Client: The target is Procollagen C-endopeptidase enhancer 2 from Actinopteri, possibly just one domain: MMFSVSLCLRPVFLCGGEHVAESGFIASEGFPSHYKPNSKCTWYITVPEGNVVMLSFRIFDLEADPQCRYDFLEVYNGHAHTSQRLGRFCGTFRPGALISTSNKMMVEMVSDSETTGRGFIVAFSAGKPHVDGTARKP

The starting nanobody is: EVKLVESGGGLVQPGGSLRLSCAASGSTLILIYMGWYRQTPGKQRDLVADISSDGKPKYGDSVKGRFTISRDNTKNTVYLQMNSLKPEDTAVYYCYGLSSEYEDYWGQGTQVTVSS

Backbone model:
Amino acid sequence: MMFSVSLCLRPVFLCGGEHVAESGFIASEGFPSHYKPNSKCTWYITVPEGNVVMLSFRIFDLEADPQCRYDFLEVYNGHAHTSQRLGRFCGTFRPGALISTSNKMMVEMVSDSETTGRGFIVAFSAGKPHVDGTARKP
Amino acid sequence: EVKLVESGGGLVQPGGSLRLSCAASGSTLILIYMGWYRQTPGKQRDLVADISSDGKPKYGDSVKGRFTISRDNTKNTVYLQMNSLKPEDTAVYYCYGLSSEYEDYWGQGTQVTVSS
């Protein structure tokens, strides 16, 4: 029964934080466990200067809503809420690749008190800047 | 290295059924999720269904009640039983796996065509 032993697993991923690295992962608190309701978590990503931040989602499962009013993930082209919003996402449709124009990006997840999903996990990495900052590097 | 090999796609009439299989070969690491996404030309891949290593399934809204996902951890294989197929189910179906190191793996895709 070793494989089925109930480990007291603590969440590997915490609610928000600063991530200063060439690459890594950001995930909803407690991933792969369902995310908590009534939560607001903000992740600040910084990659080495001269590069852009590239996001590639592995899993995405937030409670669906036509306007993503209740549970959503927002991505910003910088570390401030005044930065350009790159997108607002919910549901199970995996967001496409997201690329910043600088070495900074912000990810924010909000949930309400209703049914929750599995959350998300996304890889971030430093990428070479493109001419207009919108092309995804294969 | 993990490789995902799909089988079972093809041409079927509306209302028909198909069963997709996807076997993971290479490393013996248990994938924490296995499942399928589908893609039509010019669109992003949409989740069809996936299933965790402990057997908990998740389905896309458009396939609930018609498709059933299952996995056999001893064979590192995931299955998708597709019933009551509709023309809008026509797509390339890609096997997907997520490792415990959070690396994703994709199969080559198998065409499913539902034609009246």
């Amino acid at each position: 029964m070793m494989f089925s032993v109930s480990l007291c697993l603590r969440p590997v991923f915490l609610c928000g934080g600063e991530h200063v690295a060439e690459s890594g992962f950001i995930a909803s608190e407690g991933f792969p466990s369902h995310y908590k309701p009534n939560s607001k978590c903000t992740w600040y990503i910084t990659v080495p200067e001269g590069n852009v931040v590239m996001l590639s989602f592995r899993i995405f499962d937030l409670e669906a809503d036509p306007q993503c009013r209740y549970d959503f993930l927002e991505v910003y082209n910088g570390h401030a809420h005044t930065s350009q919003r790159l997108g607002r996402f919910c549901g199970t449709f995996r967001p496409g690749a997201l690329i910043s124009t600088s070495n900074k990006m912000m990810v924010e997840m909000v949930s309400d008190s209703e049914t929750t999903g599995r959350g998300f996990i996304v890889a971030f990495s430093a990428g070479k800047p493109h001419v207009d900052g919108t092309a995804r590097k294969p | 290295e993990v490789k995902l090999v799909e089988s079972g796609g093809g041409l079927v009439q509306p209302g028909g059924s198909l069963r997709l299989s996807c076997a993971a070969s290479g490393s013996t690491l248990i994938l924490i999720y296995m499942g399928w996404y589908r893609q039509t030309p010019g669109k992003q891949r949409d989740l069809v269904a996936d299933i965790s290593s402990d057997g908990k399934p998740k389905y896309g809204d458009s396939v609930k009640g018609r498709f059933t996902i299952s996995r056999d951890n001893t064979k590192n294989t995931v299955y998708l039983q597709m019933n009551s197929l509709k023309p809008e189910d026509t797509a390339v179906y890609y096997c997907y796996g997520l490792s415990s190191e959070y690396e994703d793996y994709w199969g080559q895709g198998t065409q499913v065509t539902v034609s009246s």

Consultant: Every structure and binding outcome here comes from prediction, and none from measurement.

Client: Numbering sequentially along each chain, how does the replacement D104E in CDR3 fare?

Consultant: It is expected to leave affinity about unchanged. Like aspartate, glutamate rests against target R58 and forms a salt bridge with target R94, although binder E103 loses its bridge to R58. The starting design remains the running best.

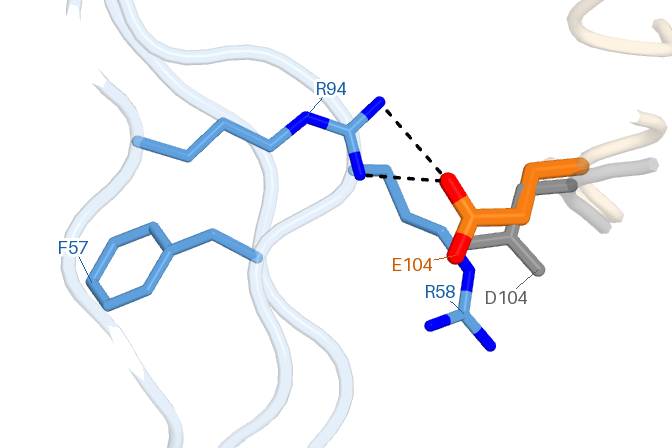
D104E near target R58 and R94, with the old side chain gray, the new one orange and target residues blue. Here and below, any dashes link polar atoms that lie close in one sampled model; the discussion ignores those that don't recur across predictions.

Client: What about Y102D, also in CDR3?

Consultant: That candidate is a poorer predicted binder. Tyrosine lies against target F13, F25 and I121, with a backbone hydrogen bond to target R58. Aspartate gains a salt bridge to target R10 but loses F13 and that bond. A small acid probably suits this hydrophobic patch poorly.

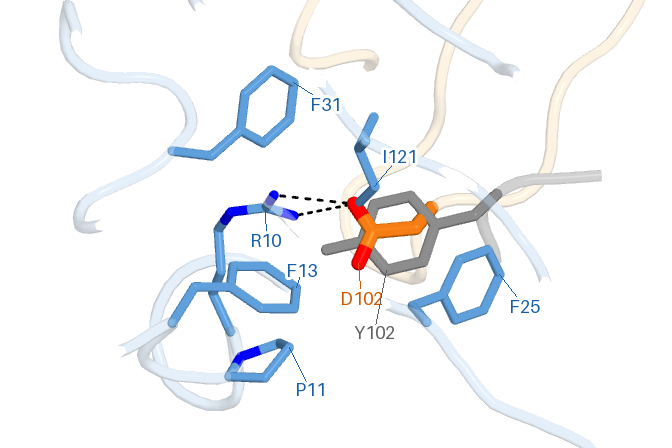
Y102D with target R10, F13, F25 and I121.

Client: And Y33F in CDR1 with D50W in CDR2?

Consultant: Together they are expected to reduce affinity sharply. Binder Y33 touches target I59 and R118, while binder D50 pairs with R118's charge. The candidate has no reliable modelled placement, and this pair alone cannot show which replacement is responsible.

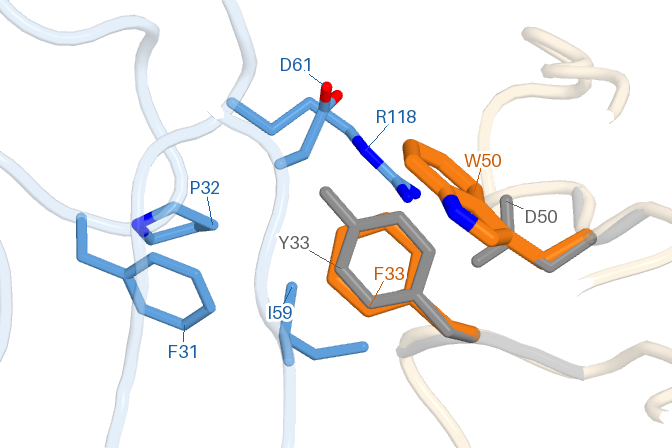
Y33F and D50W laid onto the earlier pose, near target I59, D61 and R118.

Client: How about E101I with D104W in CDR3?

Consultant: This is a much poorer predicted binder, with no dependable binding arrangement. Binder E101 only grazes target F25, whereas binder D104 meets target R58 and R94. Removing two acids near these arginines may be costly, but their effects cannot be separated.

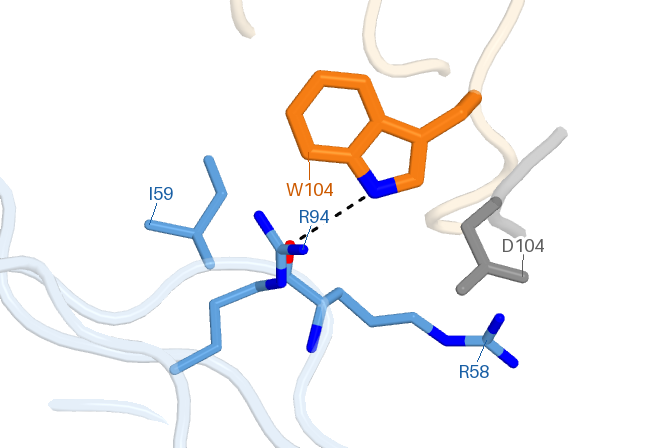
D104W beside target R58, I59 and R94.

Client: What does D104N do?

Consultant: It is expected to reduce affinity. Asparagine still touches target R58, but the bridge to target R94 disappears and the nanobody shifts. Since asparagine is nearly aspartate's size, the negative charge seems to matter.

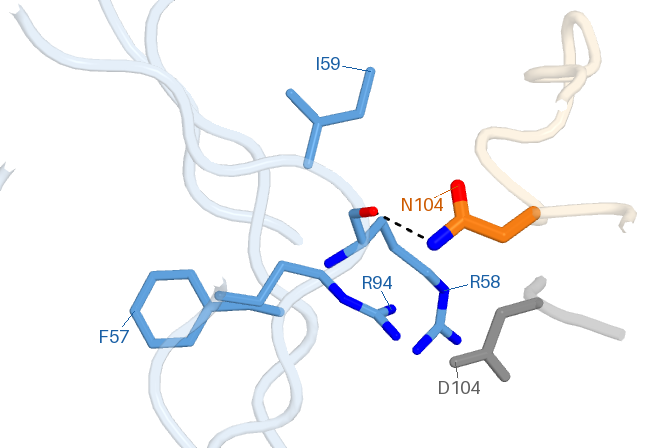
D104N with target F57, R58, I59 and R94.

Client: And Y96R with L98I in CDR3?

Consultant: The pair makes a poorer predicted binder. Binder Y96 hydrogen-bonds to the backbone of target R58 and touches target I59 and R94. In a shifted pose, arginine instead sits against target R118, where like charges may repel. Isoleucine keeps leucine's contact with target I59 but loses target R58. Either replacement could contribute.

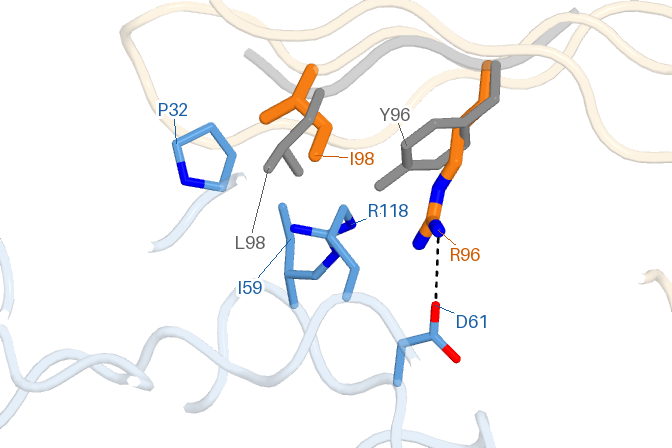
Y96R and L98I near target I59 and R118, with the old binder laid onto the new pose.

Client: What happens with Y96A?

Consultant: Affinity is expected to fall. Alanine makes no lasting target contact, suggesting that tyrosine's reach and hydrogen bond are both worth keeping.

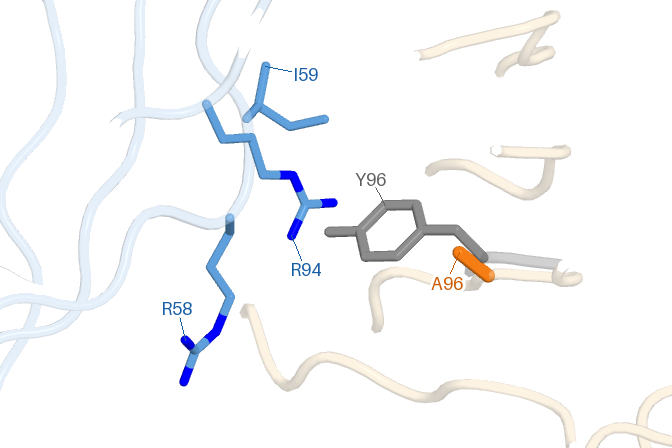
Y96A near target R58, I59 and R94.

Client: How do Y102L and D104Y fare together?

Consultant: They give a far poorer predicted binder, with no trustworthy pose. The ring against target F13 and F25 and the acid beside target R94 go at once, so neither loss can be singled out.

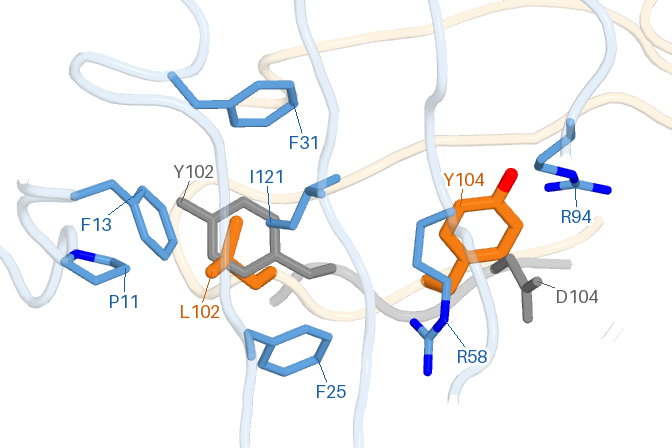
Y102L and D104Y with target F13, F25, R58 and R94.

Client: What about D50Q?

Consultant: It is expected to reduce affinity. Glutamine gives up the salt bridge to target R118 and merely brushes target P32. The nanobody moves, and its framework-adjacent K58 also leaves R118. The acid probably helps hold this part of the interface in place.

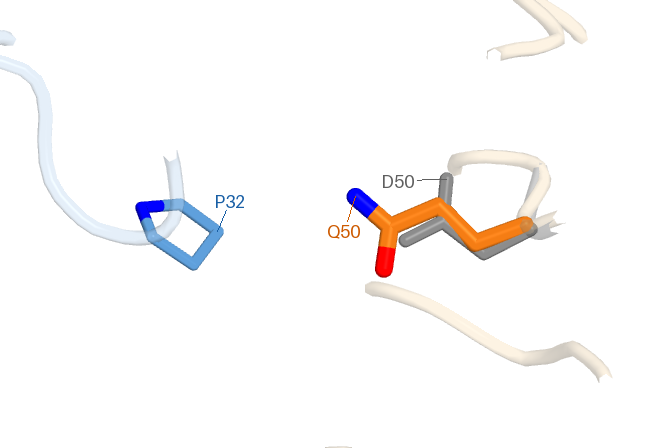
D50Q near target P32, with the old binder laid onto the new pose.

Client: And Y33F alone?

Consultant: It is a better predicted binder and becomes the running best. Phenylalanine keeps target I59 and R118 and adds target F31 and P32, while binder K56 gains a backbone hydrogen bond to R118. These largely nonpolar neighbours may prefer a ring without a hydroxyl. This also implicates D50W in the earlier pairing.

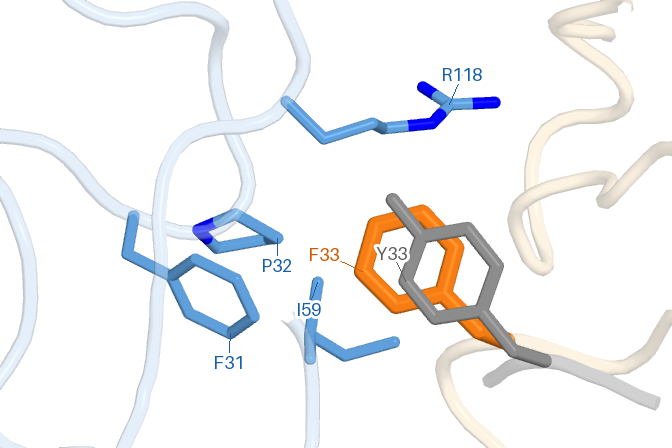
Y33F among target F31, P32, I59 and R118.

Client: With F33 in place, what does D104Y do?

Consultant: It is expected to reduce affinity greatly. In the running best, aspartate bridges to both target R58 and R94; with tyrosine, no convincing pose emerges. A bulky, uncharged ring seems a poor substitute beside two arginines, and this replacement could suffice to explain its earlier pairing's result.

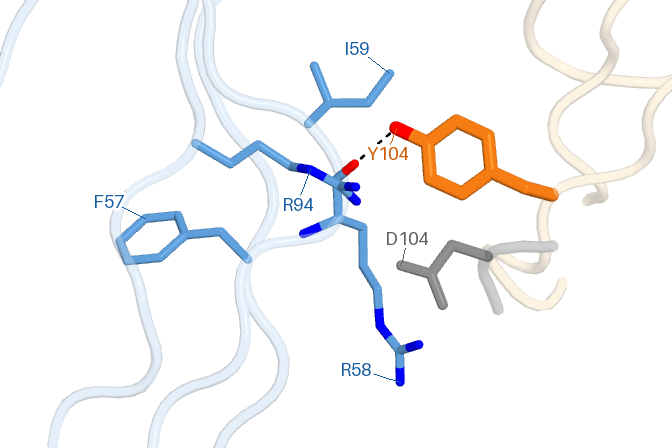
D104Y beside target R58, I59 and R94.

Client: And Y102F?

Consultant: It is a comparable predicted binder, so the running best stays. Phenylalanine preserves the contacts with target P11, F13, F25 and I121 and the backbone bond to target R58. The hydroxyl appears dispensable.

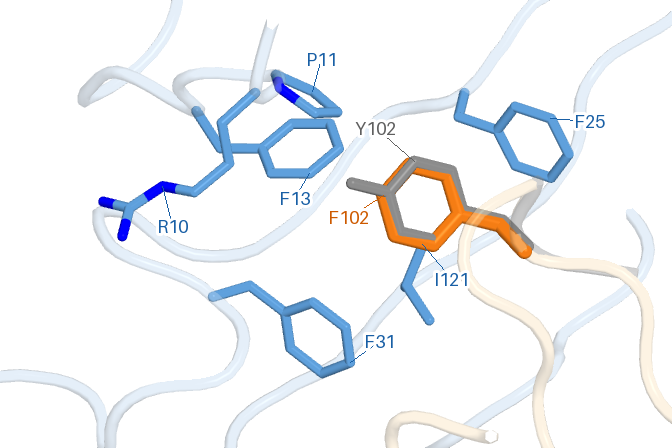
Y102F with target P11, F13, F25 and I121.

Client: How does S52I in CDR2 fare?

Consultant: It is expected to enhance affinity substantially, and joins F33 in the running best. Serine scarcely reaches target R118, whereas isoleucine nestles against both R118 and target P32. Covering proline's ring and arginine's hydrocarbon stem plausibly explains the gain. Binder K58 also reaches target H34, though binder F33 loses target F31 and binder D50 comes close to the like-charged target D61.

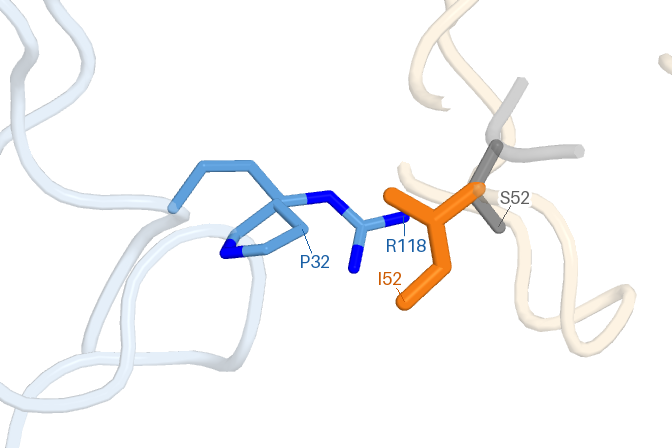
S52I with target P32 and R118.

Client: What about K56R in CDR2 with Y102F?

Consultant: That candidate is a poorer predicted binder than the running best. Arginine keeps the backbone bond to target R118 and adds a hydrogen bond to target S33, while phenylalanine retains tyrosine's contacts. These contacts do not explain the decline. Y102F made little difference earlier, which casts suspicion on K56R without isolating it.

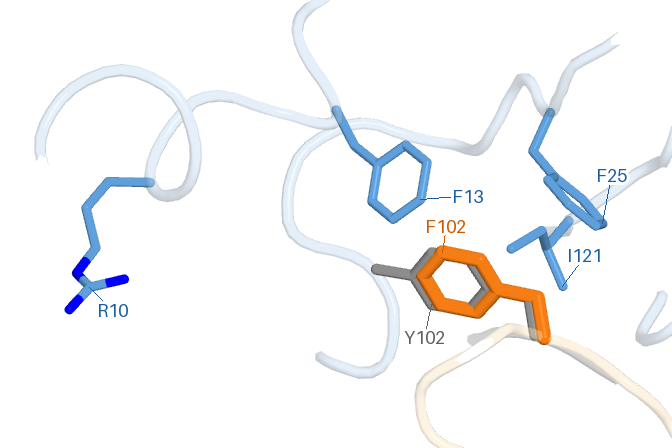
Y102F near target R10, F13, F25 and I121.

Client: And Y102R?

Consultant: It is expected to reduce affinity, even though arginine keeps target F13, F25 and I121 and the backbone bond to target R58. The contacts offer no explanation, but a flexible, charged chain may suit this patch less than an aromatic ring.

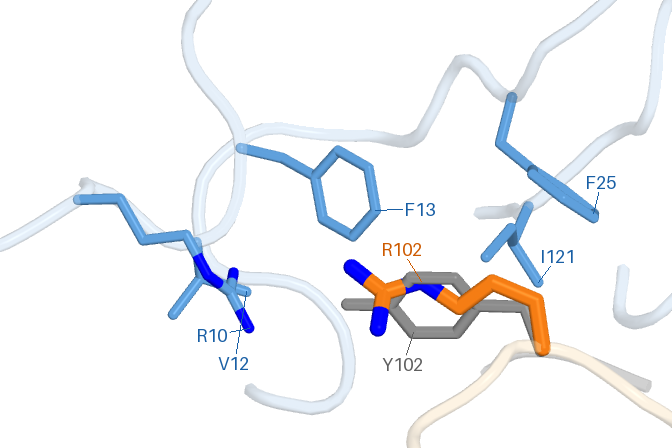
Y102R with target R10, F13, F25 and I121.

Client: What does Y102K give?

Consultant: A poorer predicted binder. Lysine touches the same three hydrophobic target residues but loses the backbone bond to target R58. Both signs of charge appear unwelcome here.

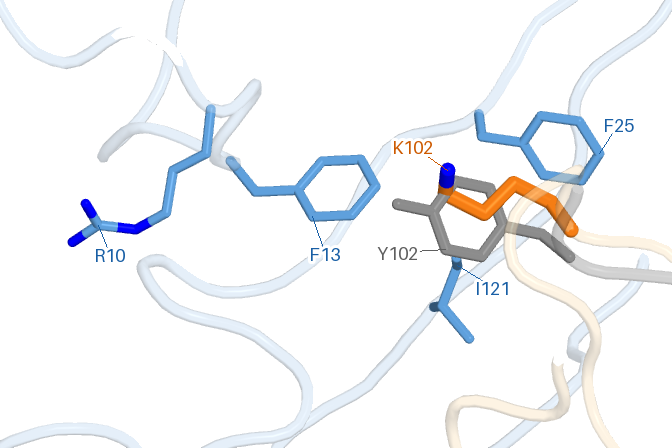
Y102K with target R10, F13, F25 and I121.

Client: How about L29V in CDR1 with K56S?

Consultant: Together they are expected to enhance affinity, and both enter the running best. Neither leucine nor valine at binder position 29 holds a target contact. Serine keeps lysine's hydrogen bond to target R118, a backbone interaction that needs no long side chain. The contacts leave the gain unexplained, and neither replacement can take sole credit.

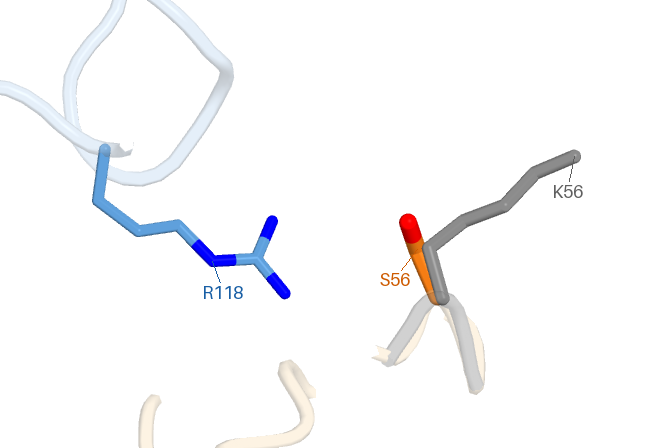
K56S beside target R118.

Client: Which design is best overall?

Consultant: The one carrying L29V, Y33F, S52I and K56S. It is a far better predicted binder than the start, with a confidently modelled interface: EVKLVESGGGLVQPGGSLRLSCAASGSTVILIFMGWYRQTPGKQRDLVADIISDGSPKYGDSVKGRFTISRDNTKNTVYLQMNSLKPEDTAVYYCYGLSSEYEDYWGQGTQVTVSS

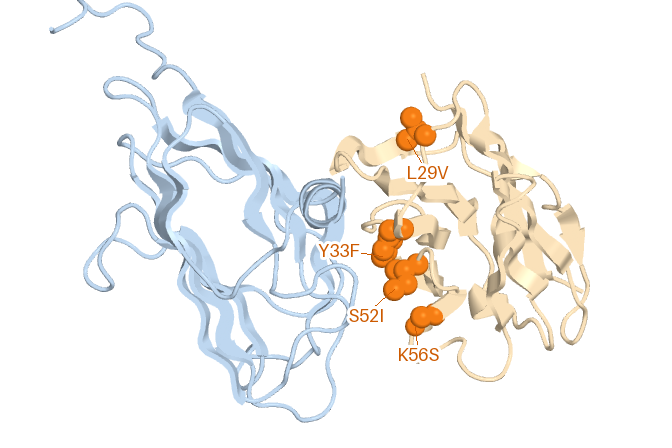
The final complex, with the target pale blue, the binder pale orange and side chains that differ from the start as orange spheres.

Client: So what does this target want from a binder?

Consultant: Around target P32, I59 and R118, the predictions favor nonpolar side chains, namely binder F33 and I52, alongside D50 to pair with R118. They favor an aromatic ring at binder 102 against target F13, F25 and I121, and tyrosine at 96 to reach the backbone of target R58. An acid is preferred at binder 104, near target R58 and R94, although the final model shows it only resting against R58.

Binder K58 bridges to target D61, and framework residues Y37, Q44, D46, L47 and W106 cover target T92 to R94, but none of these is varied. The predictions argue against charge at binder 102, against shrinking Y96, and against trading the acids at 50 and 104 for neutral side chains, especially bulky rings.